Scientist: Which surface does this nanobody cover on its target, a protein-tyrosine phosphatase from Micrococcales? Here are the sequences.

Target: MSFRSGDRFTLLTVCTGNICRSPAAERLFAAAFTMEQITVASAGTHAMVGSPISPPMAALLDDVGAPTGGFSARLLTEDQIDGADVVLAMTREHRSFVVGMVPAAVKRTFTLREFARLTTRVSSAELDEAAGPDAGAARRLGALVPRAARHRAPVQPELDDVVDPYQRAEQVYEKSFGQILPAVRTIARAALRM

Starting nanobody: QVQLVESGGGLVQPGGSLRLSCAASGFTLSEAAMNWVRQPPGKGLEWVSDIWGKSGVPTYVDSVEGRFTIIRDNDKKMVYLQMTSLKTEDTAVYYCAKDGNWLDYDSLDHEGQGTQVTVSS

Computed backbone of the complex, before any changes:
Amino acid sequence: MSFRSGDRFTLLTVCTGNICRSPAAERLFAAAFTMEQITVASAGTHAMVGSPISPPMAALLDDVGAPTGGFSARLLTEDQIDGADVVLAMTREHRSFVVGMVPAAVKRTFTLREFARLTTRVSSAELDEAAGPDAGAARRLGALVPRAARHRAPVQPELDDVVDPYQRAEQVYEKSFGQILPAVRTIARAALRM
Amino acid sequence: QVQLVESGGGLVQPGGSLRLSCAASGFTLSEAAMNWVRQPPGKGLEWVSDIWGKSGVPTYVDSVEGRFTIIRDNDKKMVYLQMTSLKTEDTAVYYCAKDGNWLDYDSLDHEGQGTQVTVSS
């Protein structure tokens, strides 16, 4: 059976518990890509399996109109990493964990904030040339991943990590969300040609 | 009707500070997402910062994070942009804008004349 894999794109976000950071990123991406051939999912390295999105994070998602219902936390597996076209980890430690599970994923695994930063170094014209000027977001993401990977450079860890808000004050949830939302926005806008 | 009036710009040296103001009327500020955008000389609009609706969560473009602070004062119907550690690349006309969509800021309505910020030695 012949199958063109470039028409559907799977994006996986990863944090520890899969109730705060990776669900927020998942649901923001899902909201941005509602009309696209993109599957967005999340998992946790030590997930609180079955749990909904943490209520303080759900409230922040509700404020921007991103969907929060029907979520159930799940444990990160090798099969999920194998099936993802890109893995976006919330921290460097999560990125290392993913690559430790599946070393072959190294070139398609980034921190969320890293990938957003690298995305700004790949022009819309470059993506149009690679994916086609009429390509949808899925094909543009497929073109983006290898081009972003070419721009990797060392940075301070504070530029890559999303703060862990779990069991912390409301201000920590707000800081975490304020790191996630602009990163998701940057990536989604590039894919959508915005 | 919605009215947004920017002020507080000026000429400042690198490393300096300015506080921009946006007087907002014609809508319920406490329920609105508010933005600062800027237009550098000869370039298109760039998004700088927003502050979200009921939650009041601020977000920033990476290049200004840690240097700029967006503040909303619902009682005074004002939005501020406190700028510190200014750099020459911050030179632009700054506009405030109202929107309801975190993703699409290219369609933001900036209705004021903006306020010029010039950072040069």

Colleague: It covers a mostly helical patch. The target offers hydrophobic side chains, including L28, V64, L181 and V184, alongside acidic D63 and E174 and basic R185 and R189. Numbering runs sequentially along each chain, with no antibody scheme. All structures and binding effects here are computed rather than measured, and may be mistaken.

Scientist: What happens with W102L and D104W together, in the binder's CDR3 loop?

Colleague: That variant scores far below the starting design. W102 originally rests against target L28, A32, V64, L181, V184 and R185, while D104 touches target M194. The variant has no reliable placement on the target. Leucine may be too small to replace the indole ring, but either substitution could be responsible.

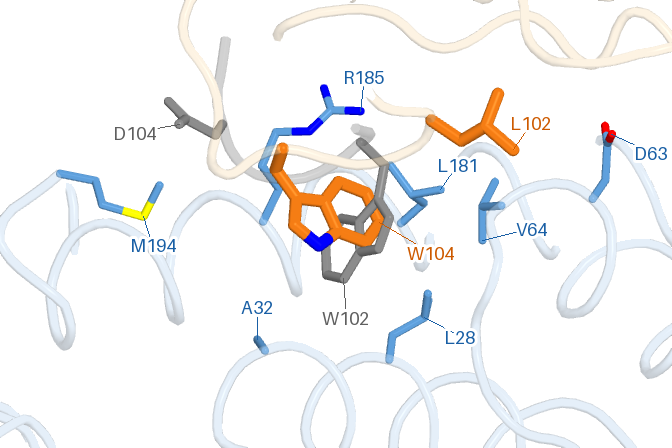
W102L and D104W overlaid on the earlier pose near target L28, L181, R185 and M194, with old side chains gray, new ones orange and target residues blue. Each close-up shows one of several predicted models, with close polar atoms joined by dashes; the description keeps to bonds found in a majority of the models.

Scientist: How about T59V with L103Q?

Colleague: The pair brings a large predicted loss. Binder T59 sits against target G178 and P182, and L103 against target A32, R185 and M194. No dependable arrangement emerges for the variant. Glutamine could be too polar for leucine's surroundings, though its effect can't be separated from removing threonine's hydroxyl.

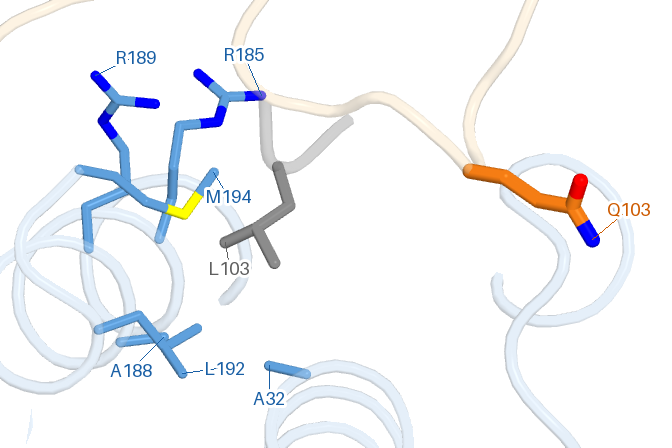
L103Q overlaid on the earlier pose, with target A32, R185, R189 and M194.

Scientist: And K54H, in CDR2?

Colleague: It scores about level with the start, so it isn't kept. Lysine hydrogen-bonds to target D63 through its backbone, while histidine both hydrogen-bonds to D63 and leans against it. One way of meeting that aspartate seems as good as the other.

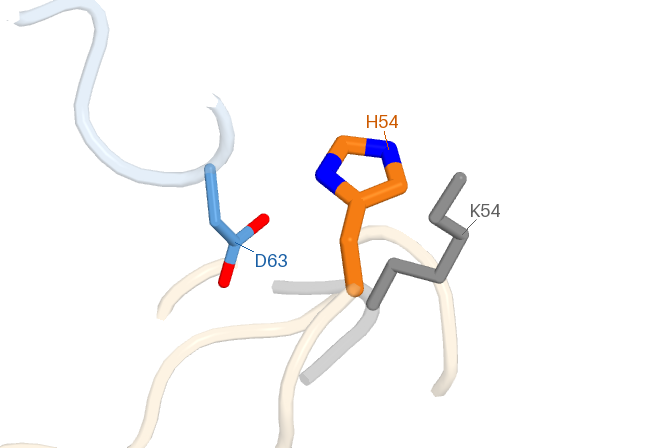
K54H beside target D63.

Scientist: What does lengthening a binder acid with D50E do?

Colleague: The modelled interaction gets weaker. Both aspartate and glutamate form a salt bridge with target R185, so the contacts alone don't explain it. Perhaps the extra methylene makes the same bridge harder to accommodate.

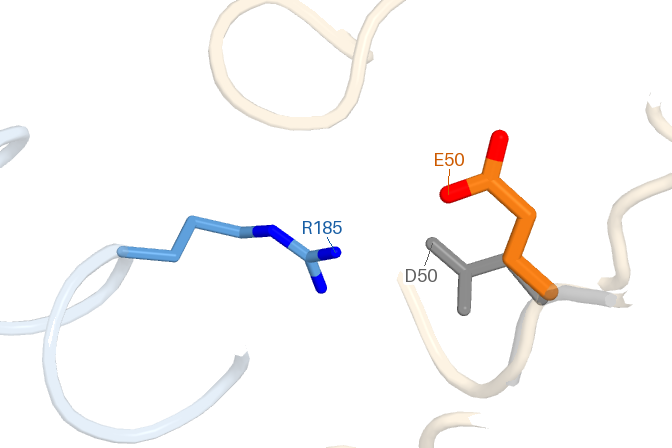
D50E beside target R185.

Scientist: And reversing the charge with D50R?

Colleague: This variant underperforms in silico. The bridge to target R185 disappears, the new arginine finds no lasting partner, and binder Y105 stops resting against target R189. A positive side chain is presumably a poor neighbour for R185.

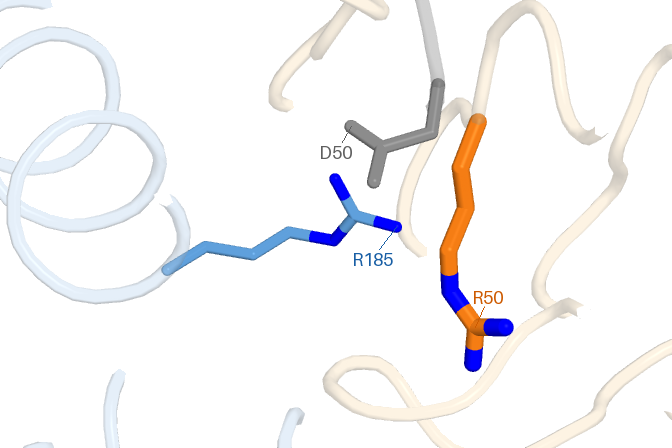
D50R with target R185.

Scientist: What about P58K, on the edge of CDR2?

Colleague: That gives a predicted gain, and the variant becomes the current lead. Proline and lysine both only graze target G178, so no new contact at this position accounts for it. Replacing proline might let the neighbouring backbone settle differently.

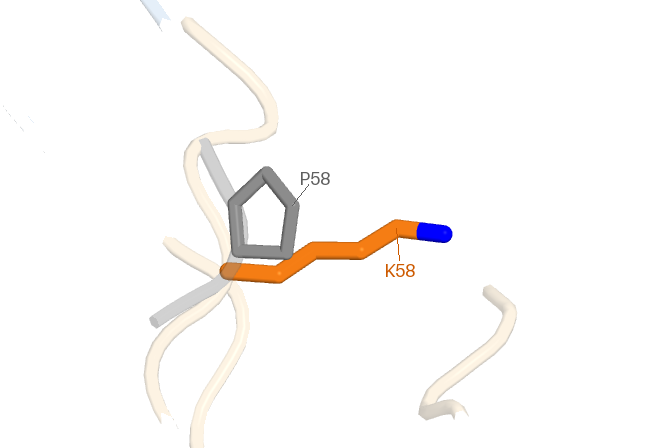
The binder's P58K substitution in close-up.

Scientist: With K58 carried forward, how does G53H fare?

Colleague: The predicted binding is essentially unchanged, and glycine stays. Either residue only brushes target D63. Neighbouring binder W52 gains a contact with D63, apparently without much benefit.

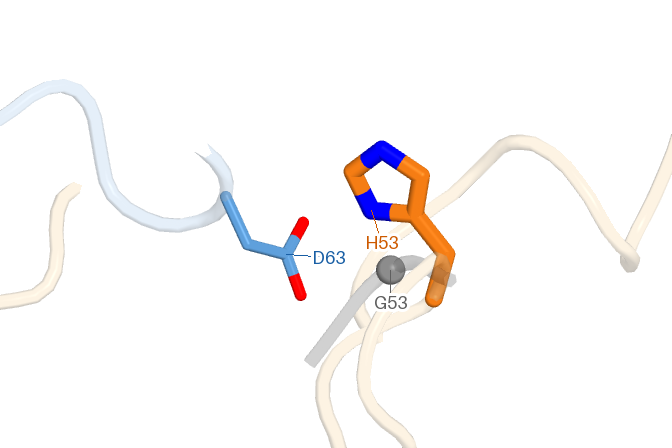
G53H near target D63.

Scientist: What if D104N removes a charge from CDR3?

Colleague: It ties with the current lead, near enough, and isn't adopted. Asparagine lies against target M194 as aspartate does, which suggests the charge is dispensable. Elsewhere, a hydrogen bond that the current lead makes from binder T59 to target R185 drops out.

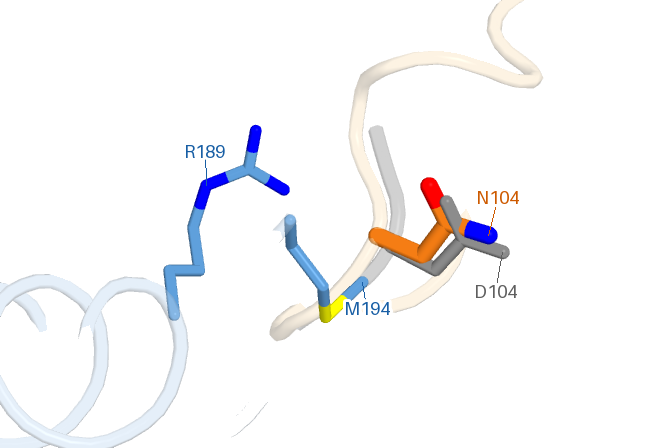
D104N with target R189 and M194.

Scientist: And changing that threonine itself, with T59N?

Colleague: The modelled interface deteriorates sharply. Threonine touches target P182 besides bonding to R185, whereas the asparagine variant can't be placed with confidence. Since D104N loses that hydrogen bond at little cost, threonine's compact, branched shape may matter more than the bond.

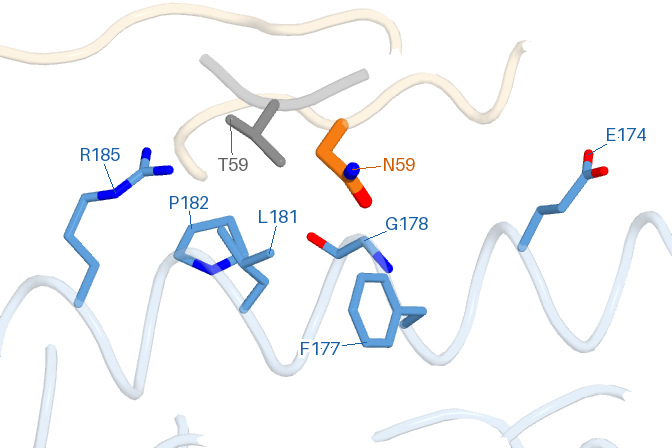
T59N among target G178, L181, P182 and R185.

Scientist: What comes of pairing V57N with K58L?

Colleague: A large predicted loss. Binder V57 lies against target E174 and F177, but asparagine contacts target L60 instead. Position 58 still only skims target G178. Binder W47 and T59 pick up packing contacts, while T59 loses its bond to R185. Giving up valine's nonpolar contact with F177 is a plausible cause, but K58L could contribute too.

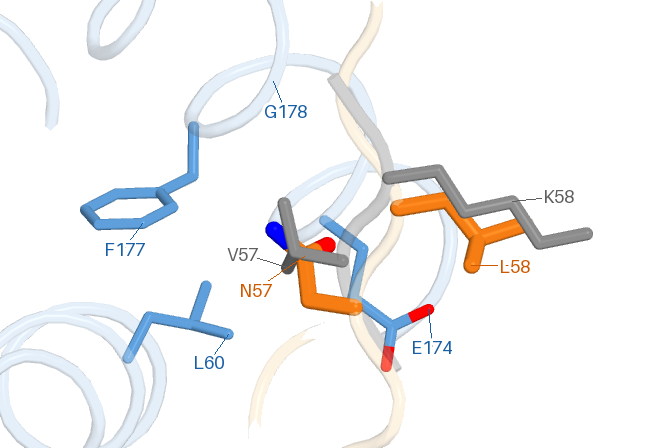
V57N and K58L with target L60, E174, F177 and G178.

Scientist: How does D104M compare?

Colleague: It scores far below the current lead. Methionine still meets target M194, but polar links elsewhere vanish: binder T59's hydrogen bond to target R185, and both Y105's hydrogen bond and D106's salt bridge to target R189. Given that asparagine is tolerated, a small polar residue here may support the loop's shape in a way a long hydrophobic one doesn't.

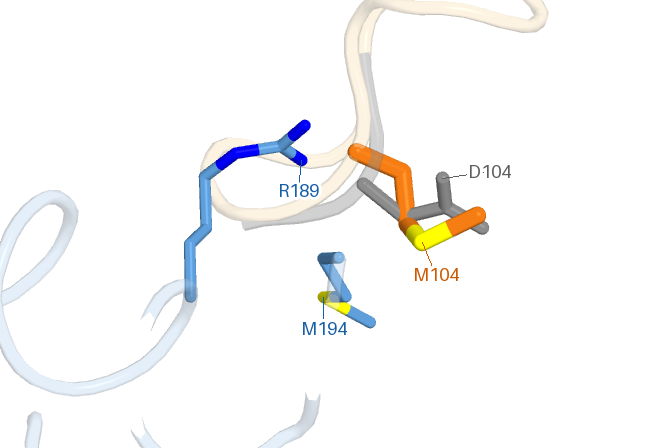
D104M near target R189 and M194.

Scientist: And next door in the binder, Y105I?

Colleague: The modelled interface improves, making this the current lead. Tyrosine lies against target R185 and R189 and hydrogen-bonds to R189, whereas isoleucine hardly reaches R189. Elsewhere, binder W47 gains contact with target R189, V57 trades target F177 for L60, and binder E65 forms a salt bridge with target R113. The T59 hydrogen bond and D106 bridge are lost. The smaller side chain may let the nanobody reseat, and those lost links seem unlikely to explain the D104M result on their own.

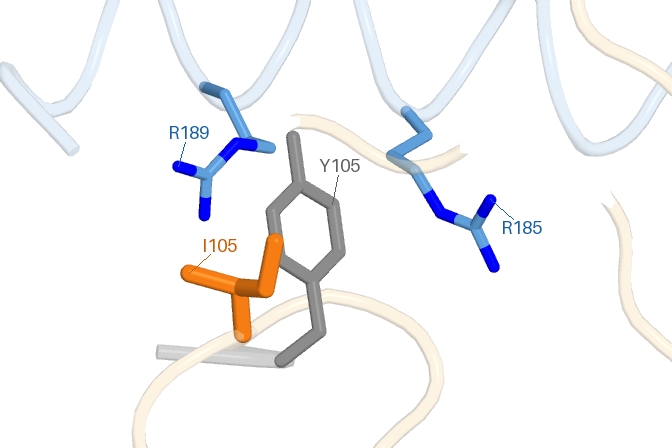
Y105I beside target R185 and R189.

Scientist: Now carrying K58 and I105, what does K54G do?

Colleague: It makes no appreciable difference in silico, so lysine remains. In the current lead, K54 rests on target D63. Glycine has no persistent contact, and binder V57 lets go of target L60. The lysine side chain appears to contribute little.

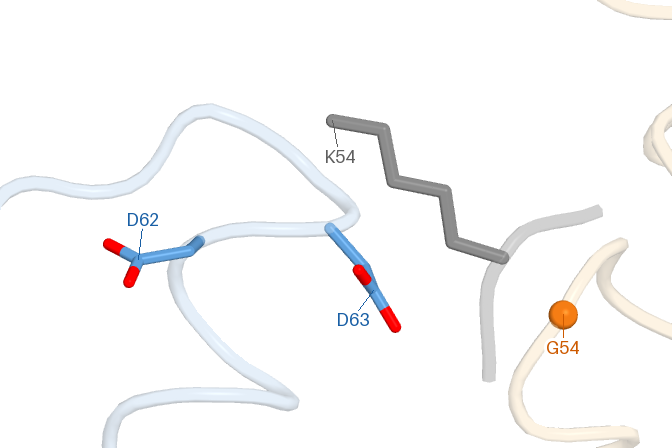
K54G near target D62 and D63.

Scientist: What about G53H together with K54Y?

Colleague: This variant outperforms the current lead in silico and replaces it. The new residues do little directly: H53 loses glycine's faint touch on target D63, and Y54 only grazes the aspartate that lysine rested on. However, binder W52 gains target F177 and L181, and the G56 backbone hydrogen-bonds to target E174. Binder S55 gives up a hydrogen bond to D63, and W102 its contact with target A32. The pair may reposition CDR2. G53H alone was neutral in an earlier lead, but nothing isolates K54Y, so the credit belongs to the pair.

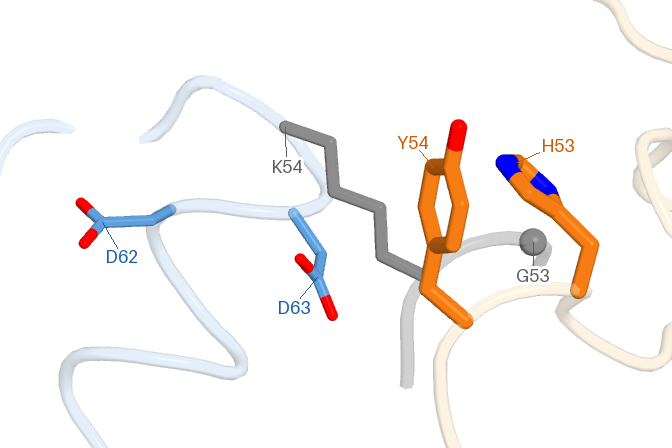
G53H and K54Y with target D62 and D63.

Scientist: On that background, how does L103E fare?

Colleague: The modelled interaction gets much weaker. Leucine nestles against target A32, R189 and M194, with a backbone hydrogen bond to R189. Glutamate leaves no trustworthy pose to inspect. Despite the nearby arginines, the site probably favors a nonpolar side chain, since partly burying a carboxylate is costly.

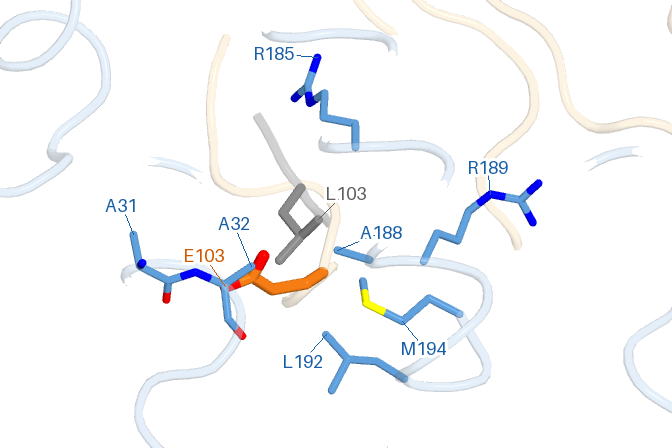
L103E among target A32, R185, R189, L192 and M194.

Scientist: And V57E combined with D104L?

Colleague: Together they underperform badly in silico. In the current lead, V57 contacts target E174 and F177, and D104 contacts target M194. The variant's placement is uncertain. Glutamate might be repelled by E174, and leucine might share methionine's difficulty at 104, but the two effects aren't separated.

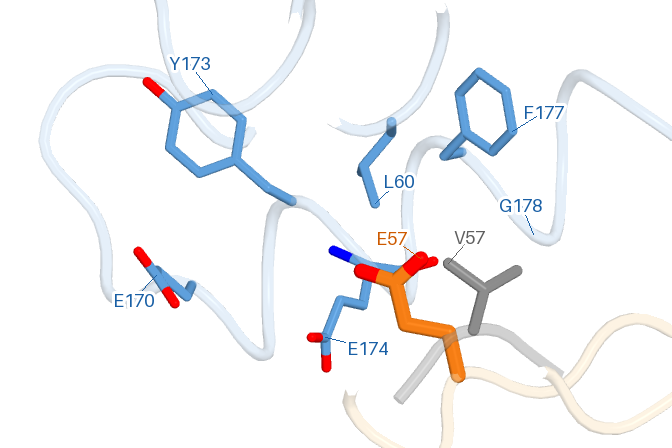
V57E overlaid on the earlier pose, near target L60, E174 and F177.

Scientist: What does swapping aromatics with W102F do?

Colleague: It causes a large predicted loss. Tryptophan spans target L28, V64, L181, V184 and R185. Phenylalanine keeps the backbone hydrogen bond to R185 but lies against only target L28 and A31. Binder S55 regains hydrogen bonds to D63, while W52 loses F177 and G56 loses its bond to E174. The smaller ring seems unable to span this hydrophobic patch.

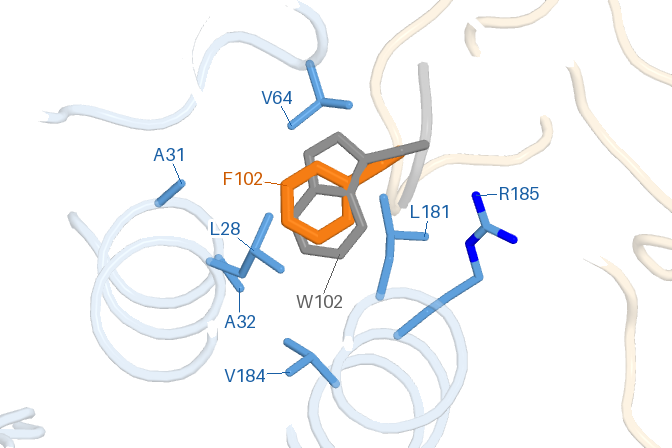
W102F among target L28, A31, V64, L181, V184 and R185.

Scientist: How about D50T?

Colleague: The modelled interface deteriorates greatly. Threonine can't form the salt bridge to target R185 and holds no other stable contact. Binder W52 loses target F177 and L181, and W47 shifts from target R189 to P182, although H53 gains a hydrogen bond to D63. Taken with D50E and D50R, this suggests that both aspartate's charge and its length matter.

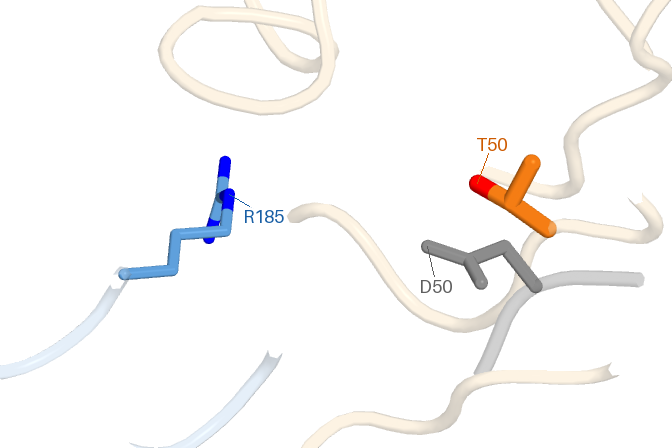
D50T beside target R185.

Scientist: Which design comes out best overall?

Colleague: The one carrying G53H, K54Y, P58K and Y105I. It scores far above the start, and its interface is predicted with confidence.

Final nanobody: QVQLVESGGGLVQPGGSLRLSCAASGFTLSEAAMNWVRQPPGKGLEWVSDIWHYSGVKTYVDSVEGRFTIIRDNDKKMVYLQMTSLKTEDTAVYYCAKDGNWLDIDSLDHEGQGTQVTVSS

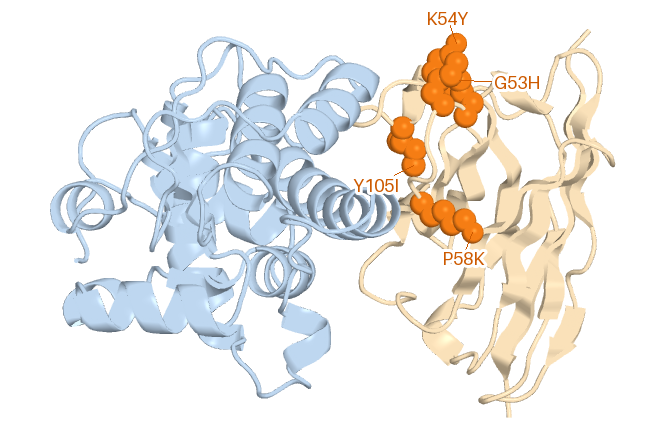
The whole final complex, with the target pale blue, the binder pale orange and side chains that differ from the start as orange spheres.

Scientist: So what does this target want from a binder?

Colleague: The predictions favor a hydrophobic centre with a well-placed charge beside it. On the binder, that means tryptophan at 102 across target L28, V64, L181 and V184, leucine at 103 against target A32 and M194, and aspartate at 50 paired with target R185. Compact threonine suits 59, beside target G178 and P182. Binder W52 and V57 cover target F177, W47 lies against R185 and R189, and binder D62 bridges to target R117, though no single substitution tests those positions.

They also favor a small polar residue at 104, isoleucine over tyrosine at 105, and lysine over proline at 58. Positions 53 and 54 allow more variety, with histidine and tyrosine preferred as a pair. The predicted gains come from the margins of the interface, apparently by adjusting how neighbouring residues sit. What to avoid is shrinking the ring at 102, putting an acid at 103, lengthening or removing the acid at 50, or placing asparagine at 59 or a bulky hydrophobic side chain at 104.